The target was a DUF6957 family protein from Pseudomonas, possibly a single domain of it. Its site combined strands, a helix and loops into a hydrophobic patch bordered by polar and charged residues.

Target sequence: MESNLIADILYGEARNLSGSSLSDDDLIRIVQDEFSDRAVCVVRQWLLLDVLLPECERIEVEAEGRQPTILYAHNVVFDSRGYIPAGDGFVTDYEREFYSCLFETGDVLVVLAGLGGRKYVSQPAVAALKNTDIRSATGLVVHDL

Starting minibinder, 76 residues: MTAEEIFRALSRRQKTYGYIGLIKYREAFPDASPEERAEARYALFKMIYEGRINEFERFQRELQKFLAEVARRRGQ

Computed backbone of the complex, before any changes:
């Protein structure tokens, strides 16, 4: 059941978007040289997930200066904090701001490289992604990030 | 003011605009020299600071003008 929800997130239809066209090396250099004042990740193969919330919960999120949108990335190219190994995936908390190829949360600024997507997702699907989105050598297609 | 002093004076949002501008500049002018990049960086931060650019749509318009001017200077 949870694997079907995760598979739909990762492989279902999404609106196509483009991030930066710069190479990984160029983006890493810019981030290291210019973005050194904050936690930054450069990612590829990313999805913006607009979380379908009940109205009362959405209002609470918006009152905090956020939007109920999270970023999922299959491939972290660079993590200035050193927490996420290159090639691993990750998922963010709710959006604080999103401009062009920069997705900002309270904790990290994410540079979106190359092609990505945007779609609506349910709360159960997000919960499944957050709770079971661990790389697995034996995992289902949904864990092939 | 130096580029460093200008950047420190920018708000958090304006700094994000600066970051976007640096990325877009390198996308548009991948062969720019280190000196050209430094000049563009200074001019970009100055544009945001002196223009008091605080809205993304205005930043987008000013960035397009900025990139067009750089292209004019180089493409000739």
């Amino acid at each position: 059941m949870e694997s079907n929800l995760i598979a739909d997130i990762l492989y279902g239809e999404a609106r196509n978007l483009s991030g930066s066209s710069l190479s990984d090396d160029d983006l890493i250099r810019i981030v290291q040289d210019e973005f050194s004042d904050r936690a930054v990740c450069v990612v590829r193969q990313w999805l913006l997930l607009d979380v379908l919330l009940p109205e009362c919960e959405r209002i609470e999120v918006e009152a905090e200066g956020r939007q109920p949108t999270i970023l999922y990335a299959h491939n972290v190219v660079f993590d200035s904090r050193g927490y996420i190994p290159a090639g691993d995936g990750f998922v963010t908390d709710y959006e604080r701001e999103f401009y062009s190829c920069l997705f900002e949360t309270g904790d990290v600024l994410v540079v979106l490289a190359g092609l990505g997507g945007r779609k609506y997702v349910s709360q159960p699907a997000v919960a499944a992604l957050k709770n079971t989105d661990i790389r697995s050598a034996t995992g289902l297609v949904v864990h092939d990030l | 003011m130096t580029a460093e002093e200008i950047f420190r004076a920018l708000s958090r949002r304006q700094k994000t605009y600066g970051y976007i501008g640096l990325i877009k500049y390198r996308e548009a002018f991948p062969d720019a020299s280190p000196e050209e990049r430094a000049e563009a960086r200074y001019a970009l931060f100055k544009m945001i600071y002196e223009g008091r650019i605080n809205e993304f749509e205005r930043f987008q318009r000013e960035l397009q003008k900025f990139l067009a001017e750089v292209a004019r200077r180089r493409g000739q």

The binder met the site mainly through its second helix, with support from the third and fourth. All structures and outcomes here were computed, not measured.

The first mutant was R12->W, in helix 2, where the arginine formed a salt bridge with target E104 and lay near the like-charged target R38. In the model, this mutation seemed strongly unfavorable to binding. No reliable complex emerged, perhaps because a bulky, neutral ring could not replace the charge pair.

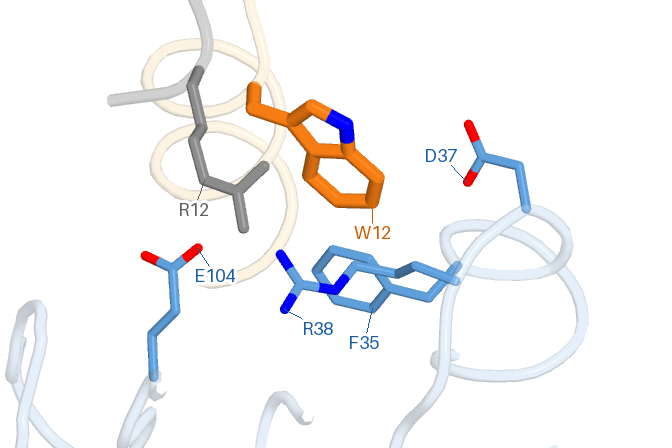
R12->W near target F35, D37, R38 and E104, with the old side chain gray, the new one orange and target residues blue. These views use one predicted model apiece and draw its polar contacts as dashes; a bond that most other predictions lack is treated as absent in the text.

R13->H changed the next residue, which made a salt bridge with target E97 and a hydrogen bond to target Y99. Computed verdict: a large loss. The binder could not be placed with confidence; the shorter, mostly neutral histidine probably could not hold this edge unaided.

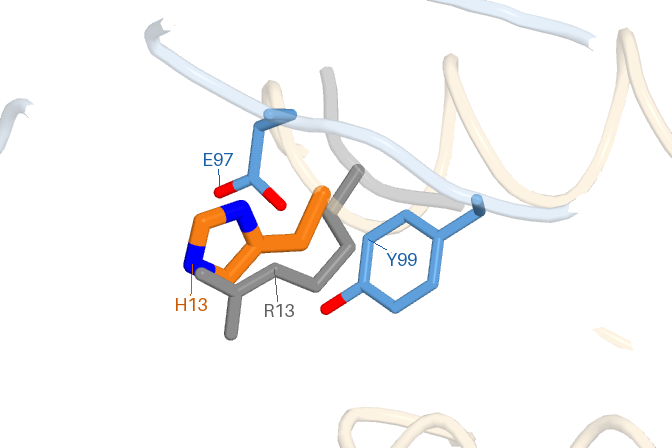
R13->H with target E97 and Y99.

F56->L replaced a helix 4 ring that rested against target Y99. It was flagged for a predicted affinity loss. The binder adopted a different pose, with L56 against target D26, R29 and I30, suggesting that the aromatic contact had helped set its orientation.

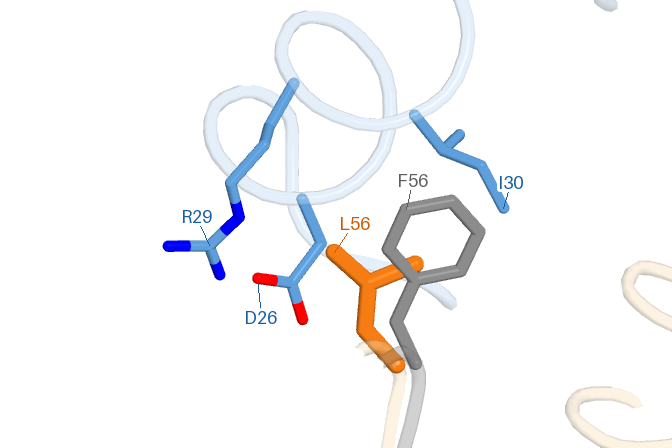
F56->L with target D26, R29 and I30, the old binder overlaid on the new pose.

K24->Q altered a helix 2 lysine that only grazed target S100. The predicted result was essentially no change in binding, and K24 was kept. Glutamine formed a hydrogen bond to target S100, which may have been worth little more than a bond to water.

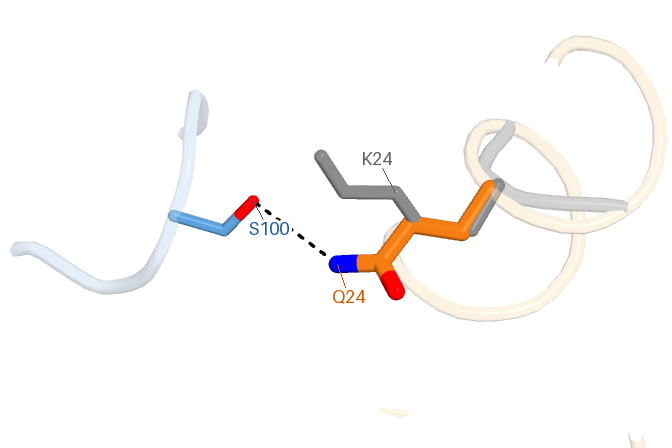
K24->Q beside target S100.

F56->Y added a hydroxyl to the ring touching target Y99. This binder was a weaker predicted hit than the running best. In a different pose, Y56 lay against target I30, D33 and E34 and hydrogen-bonded to both acids, so the hydroxyl may have encouraged a competing orientation.

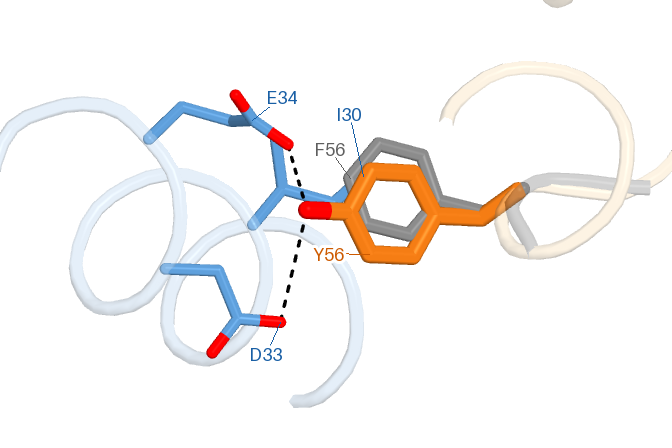
F56->Y with target I30, D33 and E34, the old binder overlaid on the new pose.

R13->Y put an aromatic ring in place of the arginine linking target E97 and Y99. The modelled variant engaged the target far less strongly than the running best did. Its placement was uncertain, plausibly because nothing made up for the missing salt bridge.

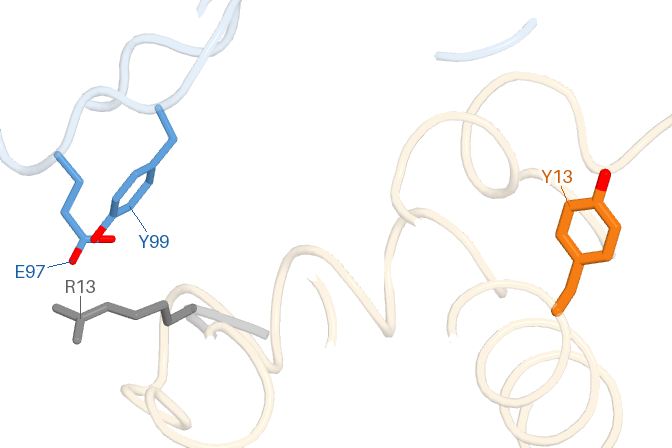
R13->Y overlaid on the earlier pose, with target E97 and Y99.

R13->H/T16->N changed that same arginine along with a threonine one turn away, which only brushed target R38, Y99, L102 and E104. The pair appeared favorable to predicted binding and became the running best. H13 lay against target E97 and hydrogen-bonded to it, while N16 bonded to target E97 and E104 and touched target L102. Binder R12 gained a salt bridge with target E97 and packing against target R96 and E104; binder Y19 lost its hydrogen bond to target D37. Since H13 alone had fared badly, N16 evidently rescued it, probably by tying both acids to its amide. N16 was not tested alone.

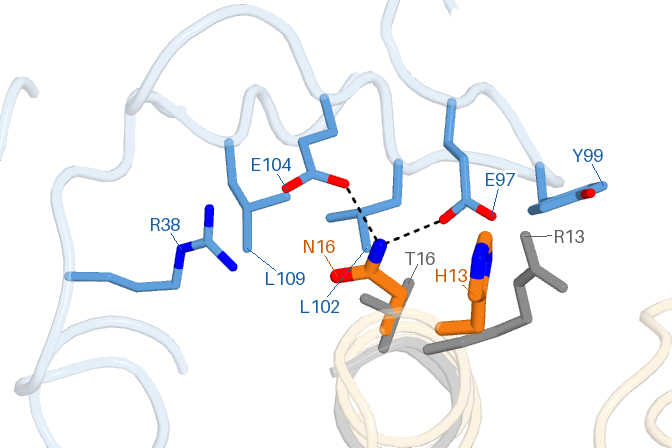
R13->H/T16->N with target R38, E97, Y99, L102, E104 and L109.

Y19->R replaced a helix 2 tyrosine nestled against target F35, R38, L102 and L109. The computed verdict was a large loss. Arginine formed a salt bridge with target D37 and still touched target F35 and the like-charged R38, but left target L102 and L109. Binder R12 and N16 also lost packing against target R96 and L102, respectively. The lost packing may have outweighed the new charge pair.

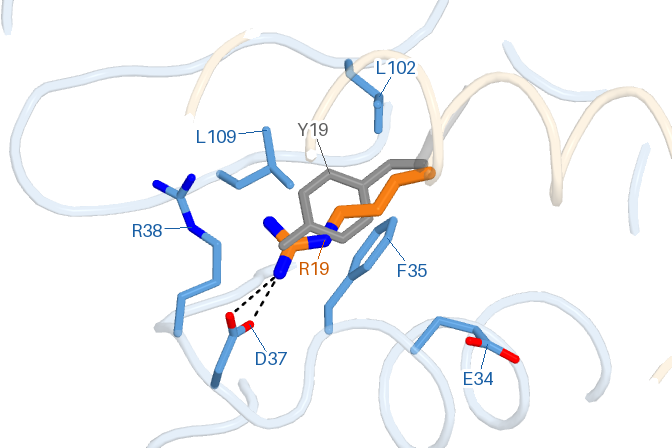
Y19->R among target E34, F35, D37, R38, L102 and L109.

A43->G removed a methyl group from helix 3, at a position with no lasting target contact. It was flagged for a predicted affinity gain and carried forward. G43 made no steady contact either, while binder I23 gained target V111 and binder R12 lost its bridge to target E97. The helices may have settled differently, but the contacts did not clearly explain the gain.

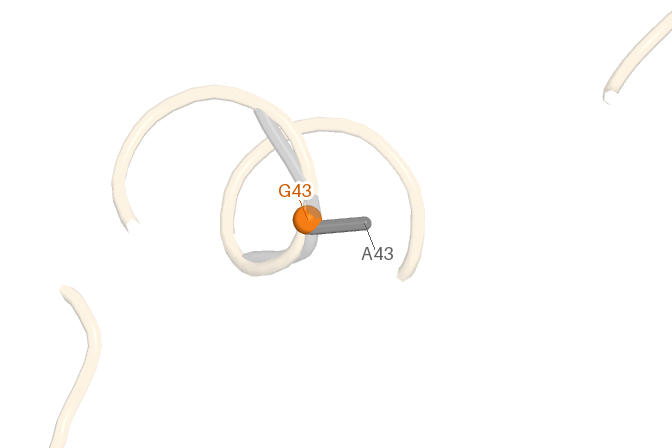
A43->G, with no target residue near enough to draw.

I23->S changed a helix 2 isoleucine seated against target I30, C101 and V111. The expected result was a severe loss of binding. No dependable pose was found, likely because small, polar serine could not cover this hydrophobic patch.

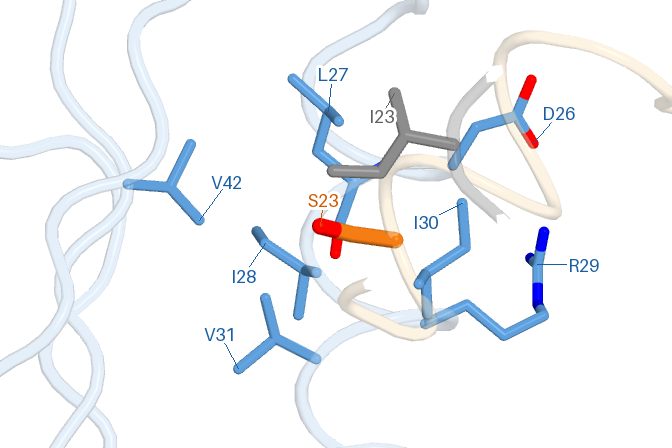
I23->S overlaid on the earlier pose, with target residues including L27, I30 and V31.

F56->Y was tried on the updated binder, whose phenylalanine still touched target Y99. It was a much weaker computed hit than the running best. Y56 kept that contact, but the pose shifted, separating binder Y19 from target R38 and binder I23 from target I30. The cost seemed to come from unseating helix 2.

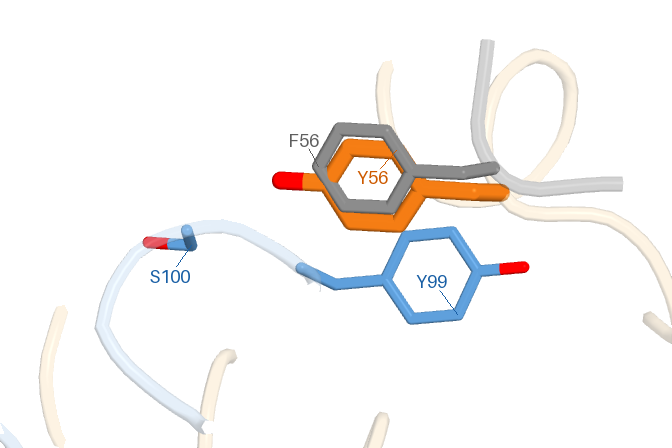
F56->Y beside target Y99 and S100.

I23->L/R26->M altered both the isoleucine on the hydrophobic patch and a helix 2 arginine lying across target L22 and I30. This variant was predicted to engage the target far less strongly than the running best. It had no trustworthy placement. Leucine's different branching or the loss of arginine could have been responsible; the two were not separated.

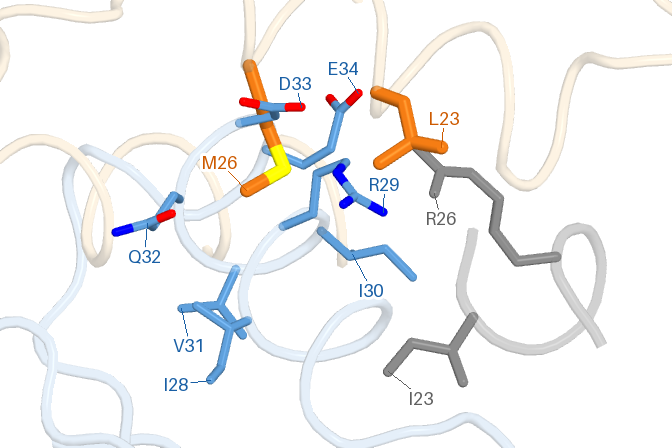
I23->L/R26->M overlaid on the earlier pose, with target I28 through E34.

E27->D shortened a helix 2 glutamate that hydrogen-bonded to target S20 and the backbone of target S21, and touched target S20 and L22. In the model it seemed highly unfavorable to binding. Aspartate contacted target S21 and L22 but not S20. Binder I23 traded target I30 for F35, and binder R26 left target L22. With the charge unchanged, reach was the likely problem.

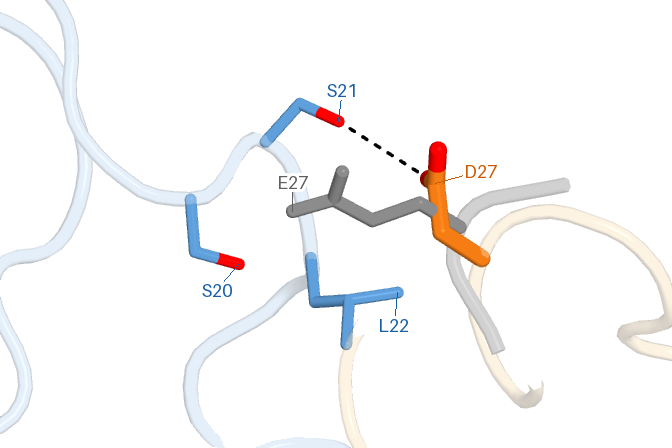
E27->D with target S20, S21 and L22.

Y19->R was next made with G43 present, again replacing the ring against target F35, R38, L102 and L109. Computed verdict: a gain, and a new running best. Arginine bridged to target D37 and this time kept target F35, L102 and L109, though it remained near the positive target R38. Binder I23 also gained target F35. The two R19 mutants differed only at position 43, so glycine may have let the arginine pair its charged tip while keeping its aliphatic stem packed.

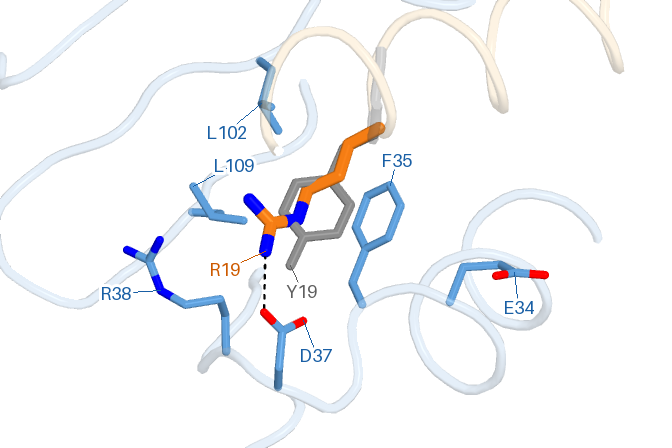
Y19->R with target E34, F35, D37, R38, L102 and L109.

R19->Y/I23->Y reverted the arginine paired with target D37 and enlarged the isoleucine touching target I30, F35, C101 and V111. The pair was flagged for a large predicted affinity loss. No reliable complex formed in the model. Y23 may have crowded the patch, though its effect could not be separated from the lost salt bridge.

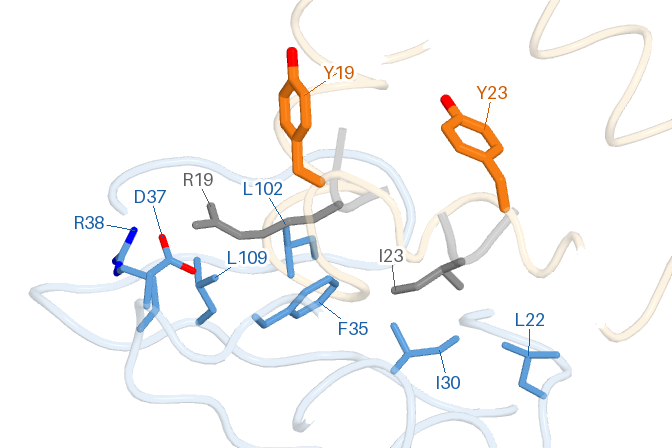
R19->Y/I23->Y overlaid on the earlier pose, with target residues including I30, F35, D37 and L102.

E27->R reversed the charge of the glutamate holding target S20, S21 and L22. The predicted result was a steep loss of binding. Arginine retained target S21 and L22 but, like aspartate, missed S20. Binder I23 lost target V111 and binder R41 lost packing against target E34, although binder R12 regained its bridge to target E97. Glutamate's fit here probably helped seat the wider interface.

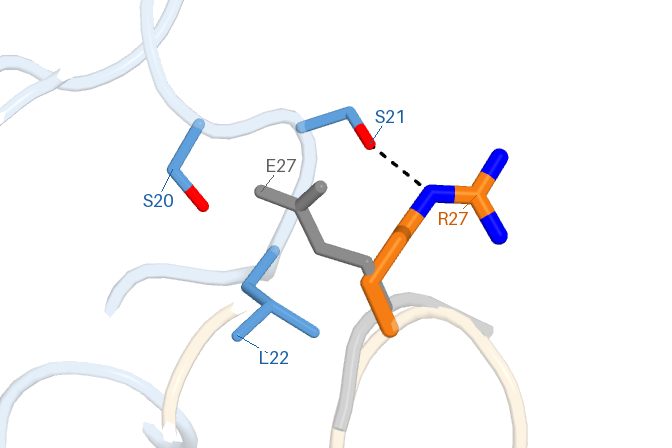
E27->R with target S20, S21 and L22.

F56->Y was tested with R19 present, the phenylalanine still resting on target Y99. The modelled hit was comparable to the running best, and F56 stayed. Y56 made the same contact, so the hydroxyl apparently added nothing, though a better-anchored helix 2 may have made it tolerable.

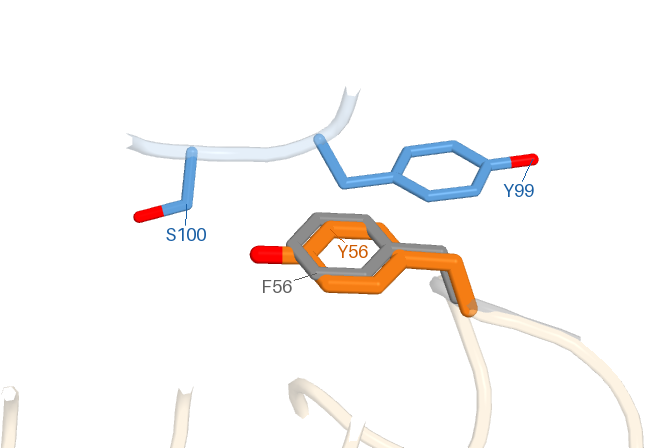
F56->Y with target Y99 and S100.

The best design overall carried R13->H/T16->N/Y19->R/A43->G. It ranked far above the start in predicted binding, with a confidently modelled interface.

Final sequence: MTAEEIFRALSRHQKNYGRIGLIKYREAFPDASPEERAEARYGLFKMIYEGRINEFERFQRELQKFLAEVARRRGQ

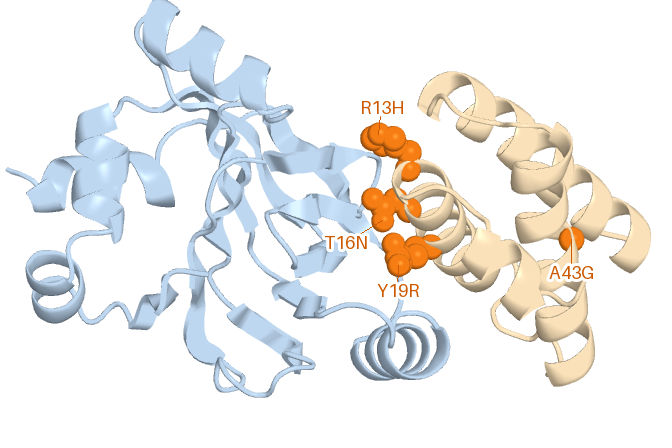
The whole final complex, target pale blue and binder pale orange, with side chains that differ from the start as orange spheres.

The predictions favored a binder whose second helix carried a hydrophobic center between polar ends. At one end, binder R12, H13 and N16 offered positive charge and hydrogen bonds to target E97 and E104. In the center, binder Y17 and I20 covered target Y99, and binder I23 fitted against target I30, F35, C101 and V111. Binder R19 combined packing with a bridge to target D37, but was favored only alongside G43. At the other end, binder R26 lay across target L22 and I30, and binder E27 reached target S20 and S21. From the other helices, binder R41 paired with target E34 and binder F56 met target Y99.

The predictions disfavored tryptophan at binder position 12, replacing R13 without N16 to compensate, and shortening E27 or reversing its charge. Every mutant that altered I23 fared badly, although only serine was tested alone. At position 56 they favored keeping phenylalanine, since leucine did worse and tyrosine at best matched it.